Q: The target is vitellogenin-1 (vit-1) from Caenorhabditis elegans: SVCKVQKNQIRTFDDVLYNTPLTTCYSLIAKDCSEEPTFAVLSKKTEKNSEEMIIKVIRGEQEIVAQLQNEEIRVKVDGKKILSEDYSAHQIERLGESDIVIELPEGEVRFDGYTIKTQLPSYSRKNQLCGLCGNNDDESTNEFYTSDNTETKDIEEFHRSYLLKNEECE

The starting antibody Fv, numbered sequentially along each chain, is: VH: EVQLVQSGAEVKKPGSSVKVSCKASGGTFSSYAISWVRQAPGQGLEWMGVIIPIFGTANYAQKFQGRVTITADESTSTAYMELSSLRSEDTAVYYCARGKYRGSYFDYWGQGTLVTVSS VL: NFMLTQPHSVSESPGKTVTISCTRSSGSIASYYVQWYQQRPGSAPTTVIYEDNQRPSGVPDRFSGSIDSSSNSASLTISGLKTEDEADYYCQSYDSSTHWVVFGGGTKLTVL

Structure prediction before any mutation:
């Protein structure tokens, strides 16, 4: 399954499309919410009215942050800038000047500054997902479970439950 | 530029084991799914199992559970498939194949390794 | 778990269109992606369709894939048939609940 985040819209793993304007605060896009989490994908806007995003991938003990700068993707691993010749050592593949793949323990994230595609392997049984991309349960009727696992039909409540507010973002 | 190169053909006796290698070049190894698929003479493709090297764990088709071991060595970018307790019906061409997404499809295939089991 | 059933052989003349079916025995064909592989004699398979209807780079647009939920089947369609299309074709799907990759039995395409 693929979850796509682009142009203030999300298409979930279960193919549910909805509008959710991301903010300059990180929102949880997708996470392994099992008892032993292996990854988390977060995103925020670079500026309030921009379609350009910053992505953060937490993978094991690593934090990978990527964003488009001067038409080129810049990657930091644990706060250190990584040059493109070192990407493979960090399980990152450069597909073009502004297009990368970040491998997940059981999938991958493709990012070009404007679009986030999170793809997970279909053969994993232990992948209990949460976040704005939904839970990947092959049900399309209602996939909006808040961060406390409460079903809602209110998109704004759903989004707020995955928003990581702090004093420096809005 | 991704290339999967397998070890050479082998002739084995019943009851023995075989270990086939699959060396990847031209891309990231650790995070791709590597599957093993065999094809008996004149028969179709049969999936045996898969590993994602960065996790080091493998999943096997039930038919082969207990007889097959799939491993990976990240330092050499090489996956291995070992099949034990060989029988004549294990005579087949064994392929490795790389899956980029969720292991649900294979974008590159090795050249195949013929394993012949004869008494 | 489930089986993918293909016709054993199909044949058609150059320039015509052929369709190879792939029927899933249980569960919905639409729940998981279907891939198609081409295999010429003595060669390893190569991918001609992935994710139901996508073509890898280098595969001509005369190859197409489709899903029919009403018949619980996938189809590979080859238009403008050429003699080099003569090969075995396999469909493949996946079931995450059982962690199985399943191949169809294969279809021999003959171009007369």
């Amino acid at each position: 399954s693929v979850c796509k985040v682009q142009k203030n819209q999300i298409r979930t793993f279960d193919d549910v499309l909805y509008n959710t304007p991301l903010t300059t605060c990180y929102s949880l896009i997708a996470k392994d919410c099992s008892e032993e989490p292996t990854f988390a994908v977060l995103s925020k806007k670079t500026e309030k009215n921009s379609e350009e995003m910053i992505i953060k991938v937490i993978r094991g003990e690593q934090e990978i942050v990527a964003q488009l700068q001067n038409e080129e993707i810049r990657v930091k691993v644990d706060g250190k800038k990584i040059l493109s010749e070192d990407y493979s050592a960090h399980q990152i593949e450069r597909l073009g000047e502004s297009d990368i793949v970040i491998e997940l323990p059981e999938g991958e994230v493709r990012f070009d500054g404007y679009t986030i595609k999170t793809q997970l392997p279909s053969y994993s049984r232990k992948n209990q997902l949460c976040g704005l991309c939904g839970n990947n349960d092959d049900e399309s009727t209602n996939e909006f479970y808040t961060s406390d696992n409460t079903e809602t039909k209110d998109i704004e409540e759903f989004h707020r439950s995955y928003l990581l507010k702090n004093e420096e973002c809005e | 530029e991704v290339q999967l190169v397998q070890s050479g053909a082998e002739v084995k006796k019943p009851g023995s084991s075989v270990k086939v290698s699959c060396k990847a070049s031209g891309g990231t190894f650790s995070s791709y799914a590597i599957s093993w698929v065999r094809q008996a003479p004149g028969q179709g493709l049969e999936w045996m199992g898969v590993i994602i090297p960065i996790f080091g764990t493998a999943n096997y088709a039930q038919k082969f559970q207990g007889r097959v071991t799939i491993t990976a060595d990240e330092s050499t970018s090489t996956a291995y498939m070992e099949l034990s307790s060989l029988r004549s019906e294990d005579t087949a061409v064994y392929y490795c194949a790389r899956g980029k997404y969720r292991g649900s499809y294979f974008d590159y295939w090795g050249q195949g390794t013929l394993v012949t089991v004869s008494s | 778990n489930f089986m993918l059933t293909q016709p054993h052989s199909v044949s058609e003349s150059p320039g015509k269109t052929v369709t190879i079916s792939c029927t899933r025995s249980s569960g919905s064909i639409a729940s998981y992606y279907v891939q198609w592989y081409q295999q010429r004699p003595g060669s390893a398979p190569t991918t001609v369709i992935y994710e139901d209807n996508q073509r890898p780079s280098g595969v001509p647009d005369r190859f197409s894939g489709s899903i029919d939920s009403s018949s619980n089947s996938a189809s590979l369609t080859i238009s403008g048939l050429k003699t080099e299309d003569e090969a075995d074709y396999y469909c493949q799907s996946y079931d995450s609940s059982t962690h199985w990759v399943v191949f169809g039995g294969g279809t021999k395409l003959t171009v007369l």

A: The structures and binding effects discussed here, however plausible, are computed rather than measured.

Q: What happens with heavy-chain S31N and A33G, both in CDR-H1?

A: The modelled interaction stays just as poor. Neither this candidate nor the starting design has a reliable placement on the target, so there are no contacts to compare. The start remains the running best.

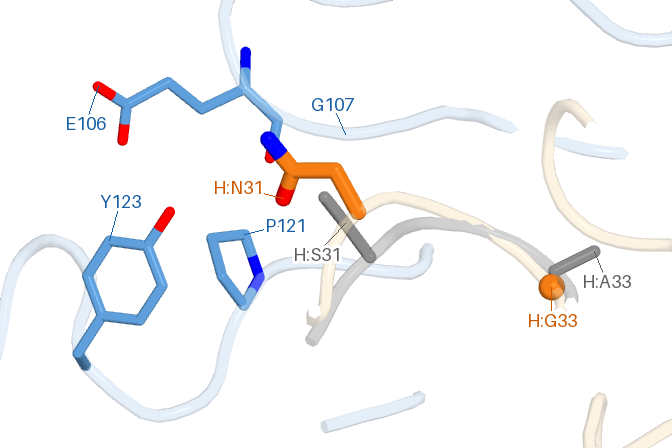
Heavy-chain S31N and A33G, with the old binder overlaid on the new pose, showing old side chains in gray, new ones in orange and target E106, G107, P121 and Y123 in blue. Only one of the repeated predictions is pictured each time, with dashes for its possible hydrogen bonds; a bond that most other predictions lack is treated as absent in the text.

Q: And heavy-chain S31N with A33T?

A: Again the modelled interaction is no stronger. Alongside the asparagine, a branched threonine settles the placement no better than glycine does, and neither replacement is kept.

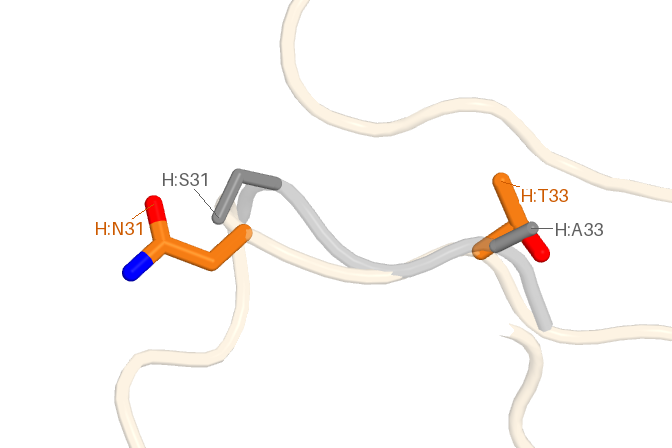
Heavy-chain S31N and A33T, with the old binder overlaid on the new pose and no target residue close enough to draw.

Q: What about heavy-chain T28P with light-chain Y32N?

A: The modelled interaction gets far stronger, making this the running best. The antibody now has a defined position: heavy-chain P28 in CDR-H1 rests against target E167, and light-chain N32 in CDR-L1 grazes target K80. Proline may stiffen its loop, and losing the bulky tyrosine may make room, but their contributions cannot be separated.

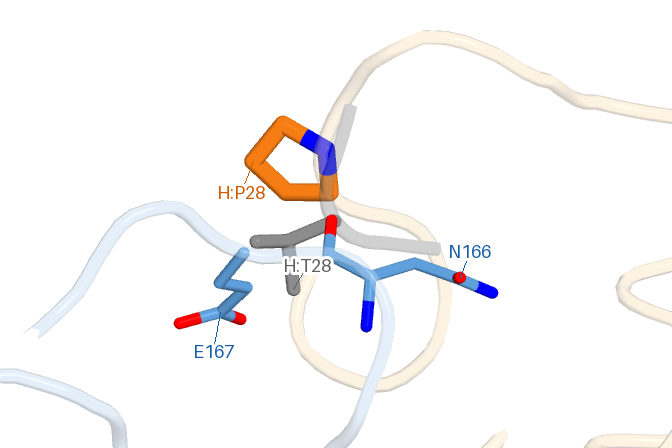
Heavy-chain T28P near target N166 and E167, with the old binder overlaid on the new pose.

Q: How does a candidate with heavy-chain P28T and S31Y and light-chain N32Y fare?

A: Its modelled interaction is far weaker, so it is dropped. In the running best, the backbone of heavy-chain S31 hydrogen-bonds to target K56; here the whole placement becomes uncertain. Undoing both earlier replacements could explain that, whatever the new heavy-chain tyrosine does.

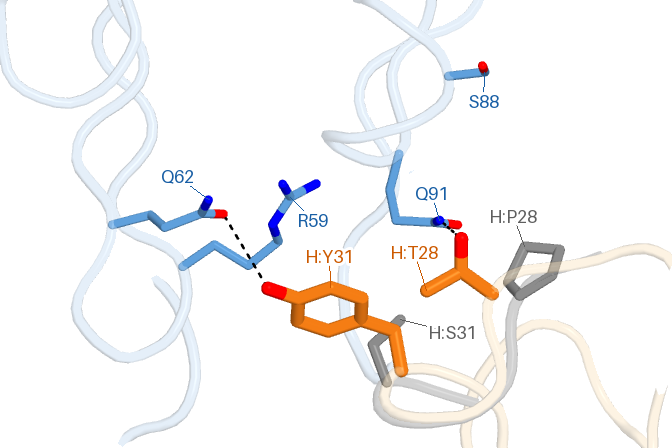
Heavy-chain S31Y and P28T with target R59, Q62, S88 and Q91, the old binder overlaid on the new pose.

Q: Suppose heavy-chain P28T and light-chain N32Y come with heavy-chain S31D instead?

A: That also leaves the modelled interaction far weaker, and the running best stands. Aspartate could in principle pair with target K56, but no dependable pose emerges. This candidate amounts to the start plus heavy-chain S31D, so that replacement alone does not rescue the start.

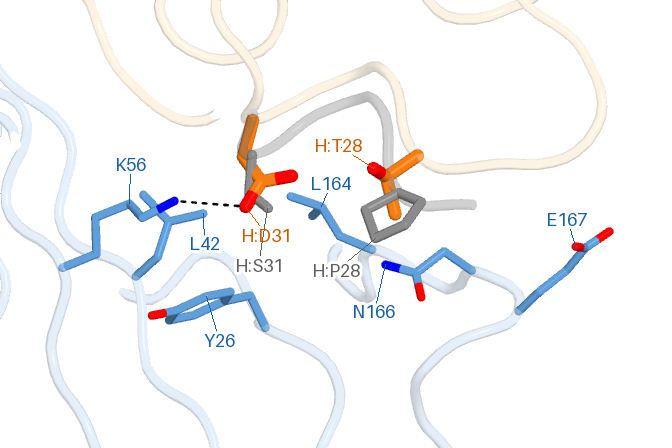
Heavy-chain S31D and P28T with target Y26, L42, K56, L164, N166 and E167.

Q: What do heavy-chain P28T, S31N and K100R do?

A: They make the modelled interaction much weaker and are discarded. Heavy-chain K100 in CDR-H3 only brushes target K56 and E63 beforehand, and no contacts can be trusted afterward. The pose is lost despite keeping light-chain N32, which suggests the proline matters, although the other replacements could share the blame.

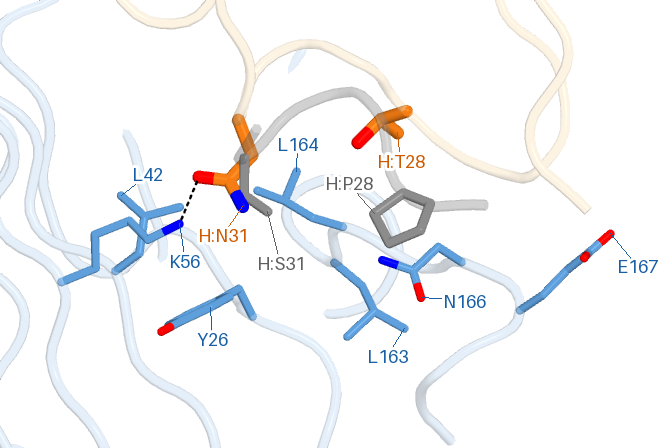
Heavy-chain S31N and P28T with target residues including Y26, K56, L164 and E167.

Q: How about heavy-chain Y108I with light-chain N32H?

A: The modelled interaction is about the same, so neither is kept. Heavy-chain position 108 has no lasting target contact either way. Light-chain H32 sits more fully against target K80 than the asparagine and hydrogen-bonds to the backbone of target D78. Other contacts appear too, including a backbone hydrogen bond between heavy-chain G27 and target N166, yet they bring no evident benefit.

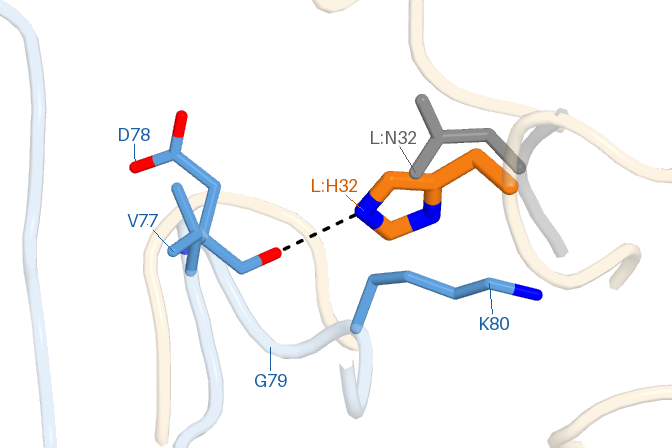
Light-chain N32H beside target V77, D78, G79 and K80.

Q: What comes of heavy-chain G99A with light-chain T98N?

A: The modelled interaction gets stronger, and both join the running best. The contacts do not explain why: heavy-chain position 99 has no steady contact before or after, and light-chain position 98 in CDR-L3 still just skims target E61. One possibility is that alanine, being less flexible than glycine, steadies CDR-H3.

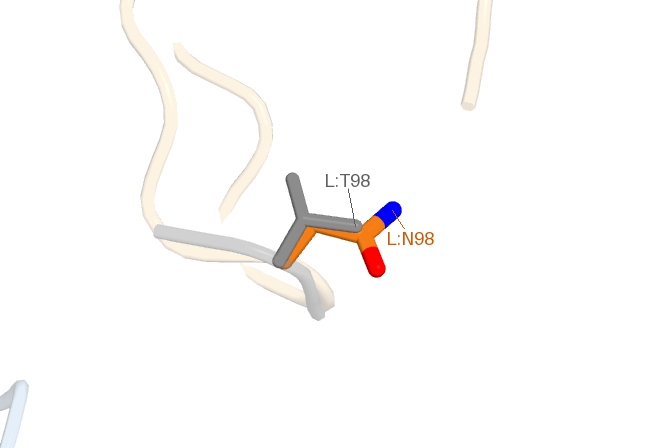
Light-chain T98N, with no target residue close enough to draw.

Q: And heavy-chain I52W, Y101W and R102K, together with light-chain H99K?

A: A far weaker modelled interaction results, and all are rejected. In the running best, heavy-chain I52 lies against target I58 and E63, while heavy-chain Y101 covers target E63, V65, K76 and G79. Heavy-chain R102 hydrogen-bonds to the backbone of target G60 and E61, and light-chain H99 leans on that same glutamate. The candidate has no reliable placement. The tryptophans may be too bulky, and lysine may not reproduce arginine's hydrogen bonds, but no single cause is isolated.

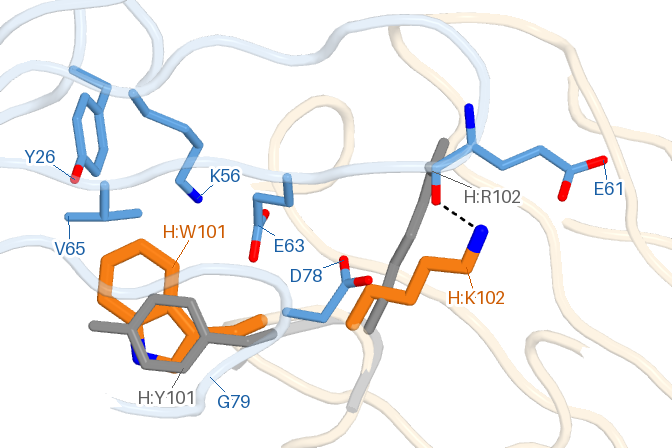
Heavy-chain Y101W and R102K with target residues including E61, E63, V65, D78 and G79.

Q: What about heavy-chain S31D, V50A, A58P and Y105A, plus light-chain W100I?

A: This candidate's modelled interaction is slightly stronger, and it becomes the running best. Heavy-chain D31 keeps serine's backbone hydrogen bond to target K56, adds a salt bridge to it, and nestles against target Y26 and L164. The other replaced positions make no steady target contact before or after.

Elsewhere, heavy-chain G27 gains a hydrogen bond to target E167 and heavy-chain R102 meets target D78, while heavy-chain I52 leaves target E63 and light-chain S31 loses its hydrogen bond to target K80. The charge pair plausibly helps once the antibody is already positioned, but the gain belongs to the whole set.

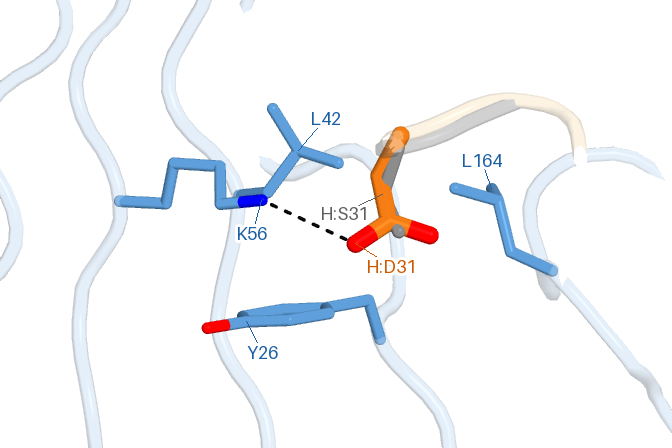
Heavy-chain S31D with target Y26, L42, K56 and L164.

Q: What is the effect of light-chain S97D and V102I?

A: The modelled interaction hardly changes, and the running best stays. Neither CDR-L3 position engages the target steadily with either side chain. Light-chain H99 gains a hydrogen bond to target E61, without apparent advantage.

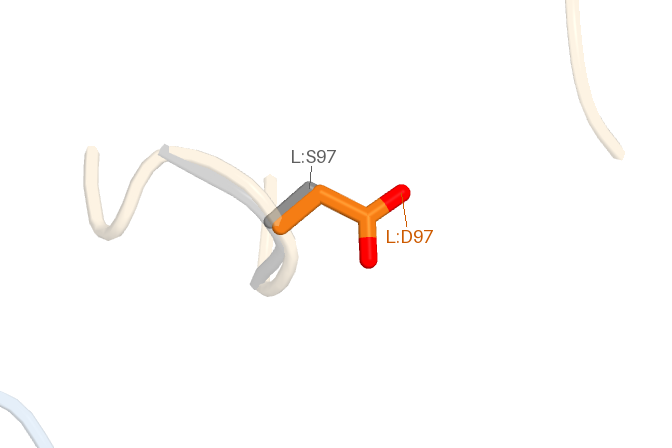
Light-chain S97D, with no target residue near enough to show.

Q: And light-chain I100L alone?

A: It leaves the modelled interaction essentially unchanged and is not kept. That fits an exchange of similar hydrophobic side chains, neither in sustained contact with the target.

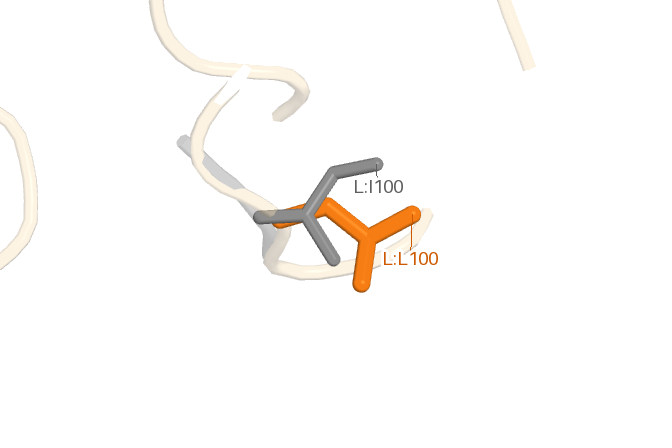
Light-chain I100L, with no target residue within drawing range.

Q: How do heavy-chain R102H and light-chain N32Q turn out?

A: The modelled interaction gets weaker, so both are dropped. Heavy-chain H102 retains the backbone hydrogen bond to target E63 and the contact with target D78, but loses arginine's hydrogen bond to the target E61 backbone and packs against E63 instead of E61. Light-chain Q32 grazes target K80 much as asparagine does. Histidine's shorter reach is the likelier cause, though it is not isolated, and new packing by heavy-chain I52, N59 and Y101 does not compensate.

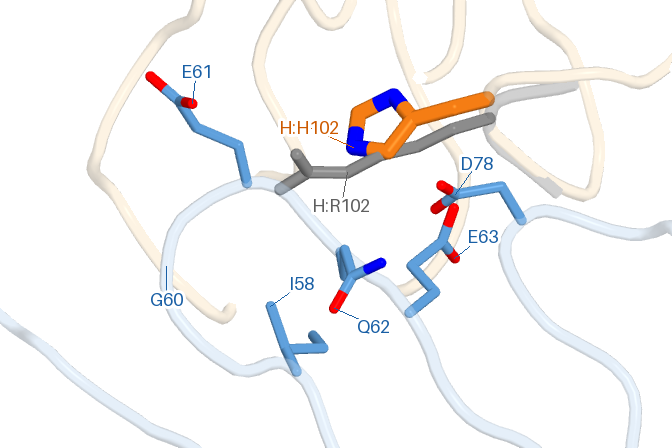
Heavy-chain R102H with target I58, G60, E61, Q62, E63 and D78.

Q: What happens with heavy-chain T57I and light-chain S97D?

A: The modelled interaction holds about level, and neither is carried forward. In CDR-H2, isoleucine turns a glancing touch on target P37 into closer packing, while light-chain D97 again finds no steady partner. Light-chain H99 gains a hydrogen bond to target E61, but heavy-chain F55 loses its backbone hydrogen bond to target K31, so the changes may cancel.

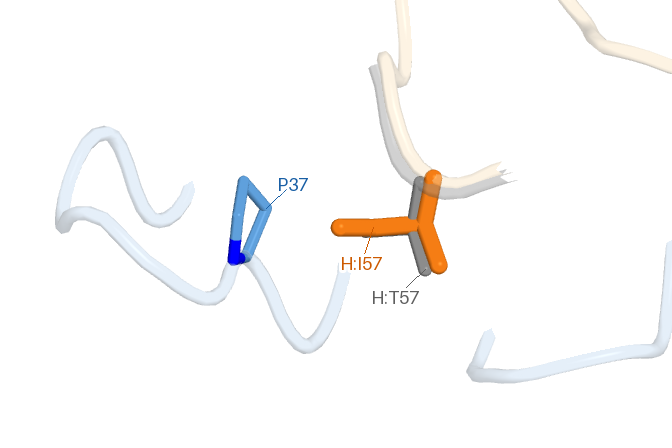
Heavy-chain T57I beside target P37.

Q: Which design is best overall?

A: The one carrying heavy-chain T28P, S31D, V50A, A58P, G99A and Y105A with light-chain Y32N, T98N and W100I. Its modelled interaction is far stronger than the start's, and its interface is confidently predicted.

Its sequence is: VH: EVQLVQSGAEVKKPGSSVKVSCKASGGPFSDYAISWVRQAPGQGLEWMGAIIPIFGTPNYAQKFQGRVTITADESTSTAYMELSSLRSEDTAVYYCARAKYRGSAFDYWGQGTLVTVSS VL: NFMLTQPHSVSESPGKTVTISCTRSSGSIASNYVQWYQQRPGSAPTTVIYEDNQRPSGVPDRFSGSIDSSSNSASLTISGLKTEDEADYYCQSYDSSNHIVVFGGGTKLTVL

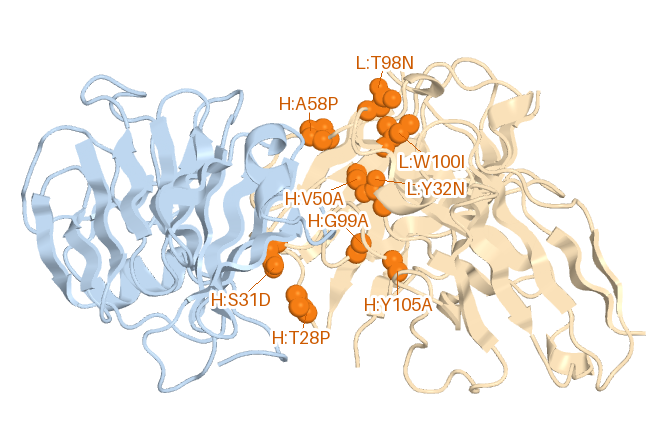
The whole final complex, with the target pale blue, the binder pale orange and side chains that differ from the start as orange spheres.

Q: What does this target want from a binder?

A: The predictions favor proline at heavy-chain 28, against the target loop from N166 to E168, and, more tentatively, aspartate at heavy-chain 31 opposite target K56. The favored interface has a hydrophobic CDR-H2, with heavy-chain I52, I54 and F55 covering a patch that includes target L28, F39, L42 and I58. In CDR-H3, aromatic heavy-chain Y101 lies over target E63 and V65, and long heavy-chain R102 reaches the backbone of target E61. Light-chain Y33, Y94 and H99 set their rings against target K80, D78 and E61 respectively, and asparagine or histidine is tolerated at light-chain 32.

The predictions argue against undoing heavy-chain P28, shortening heavy-chain R102, or combining bulkier and recharged side chains at the central contacts, although each warning comes from grouped replacements. Extra contacts alone do not guarantee a stronger modelled interaction.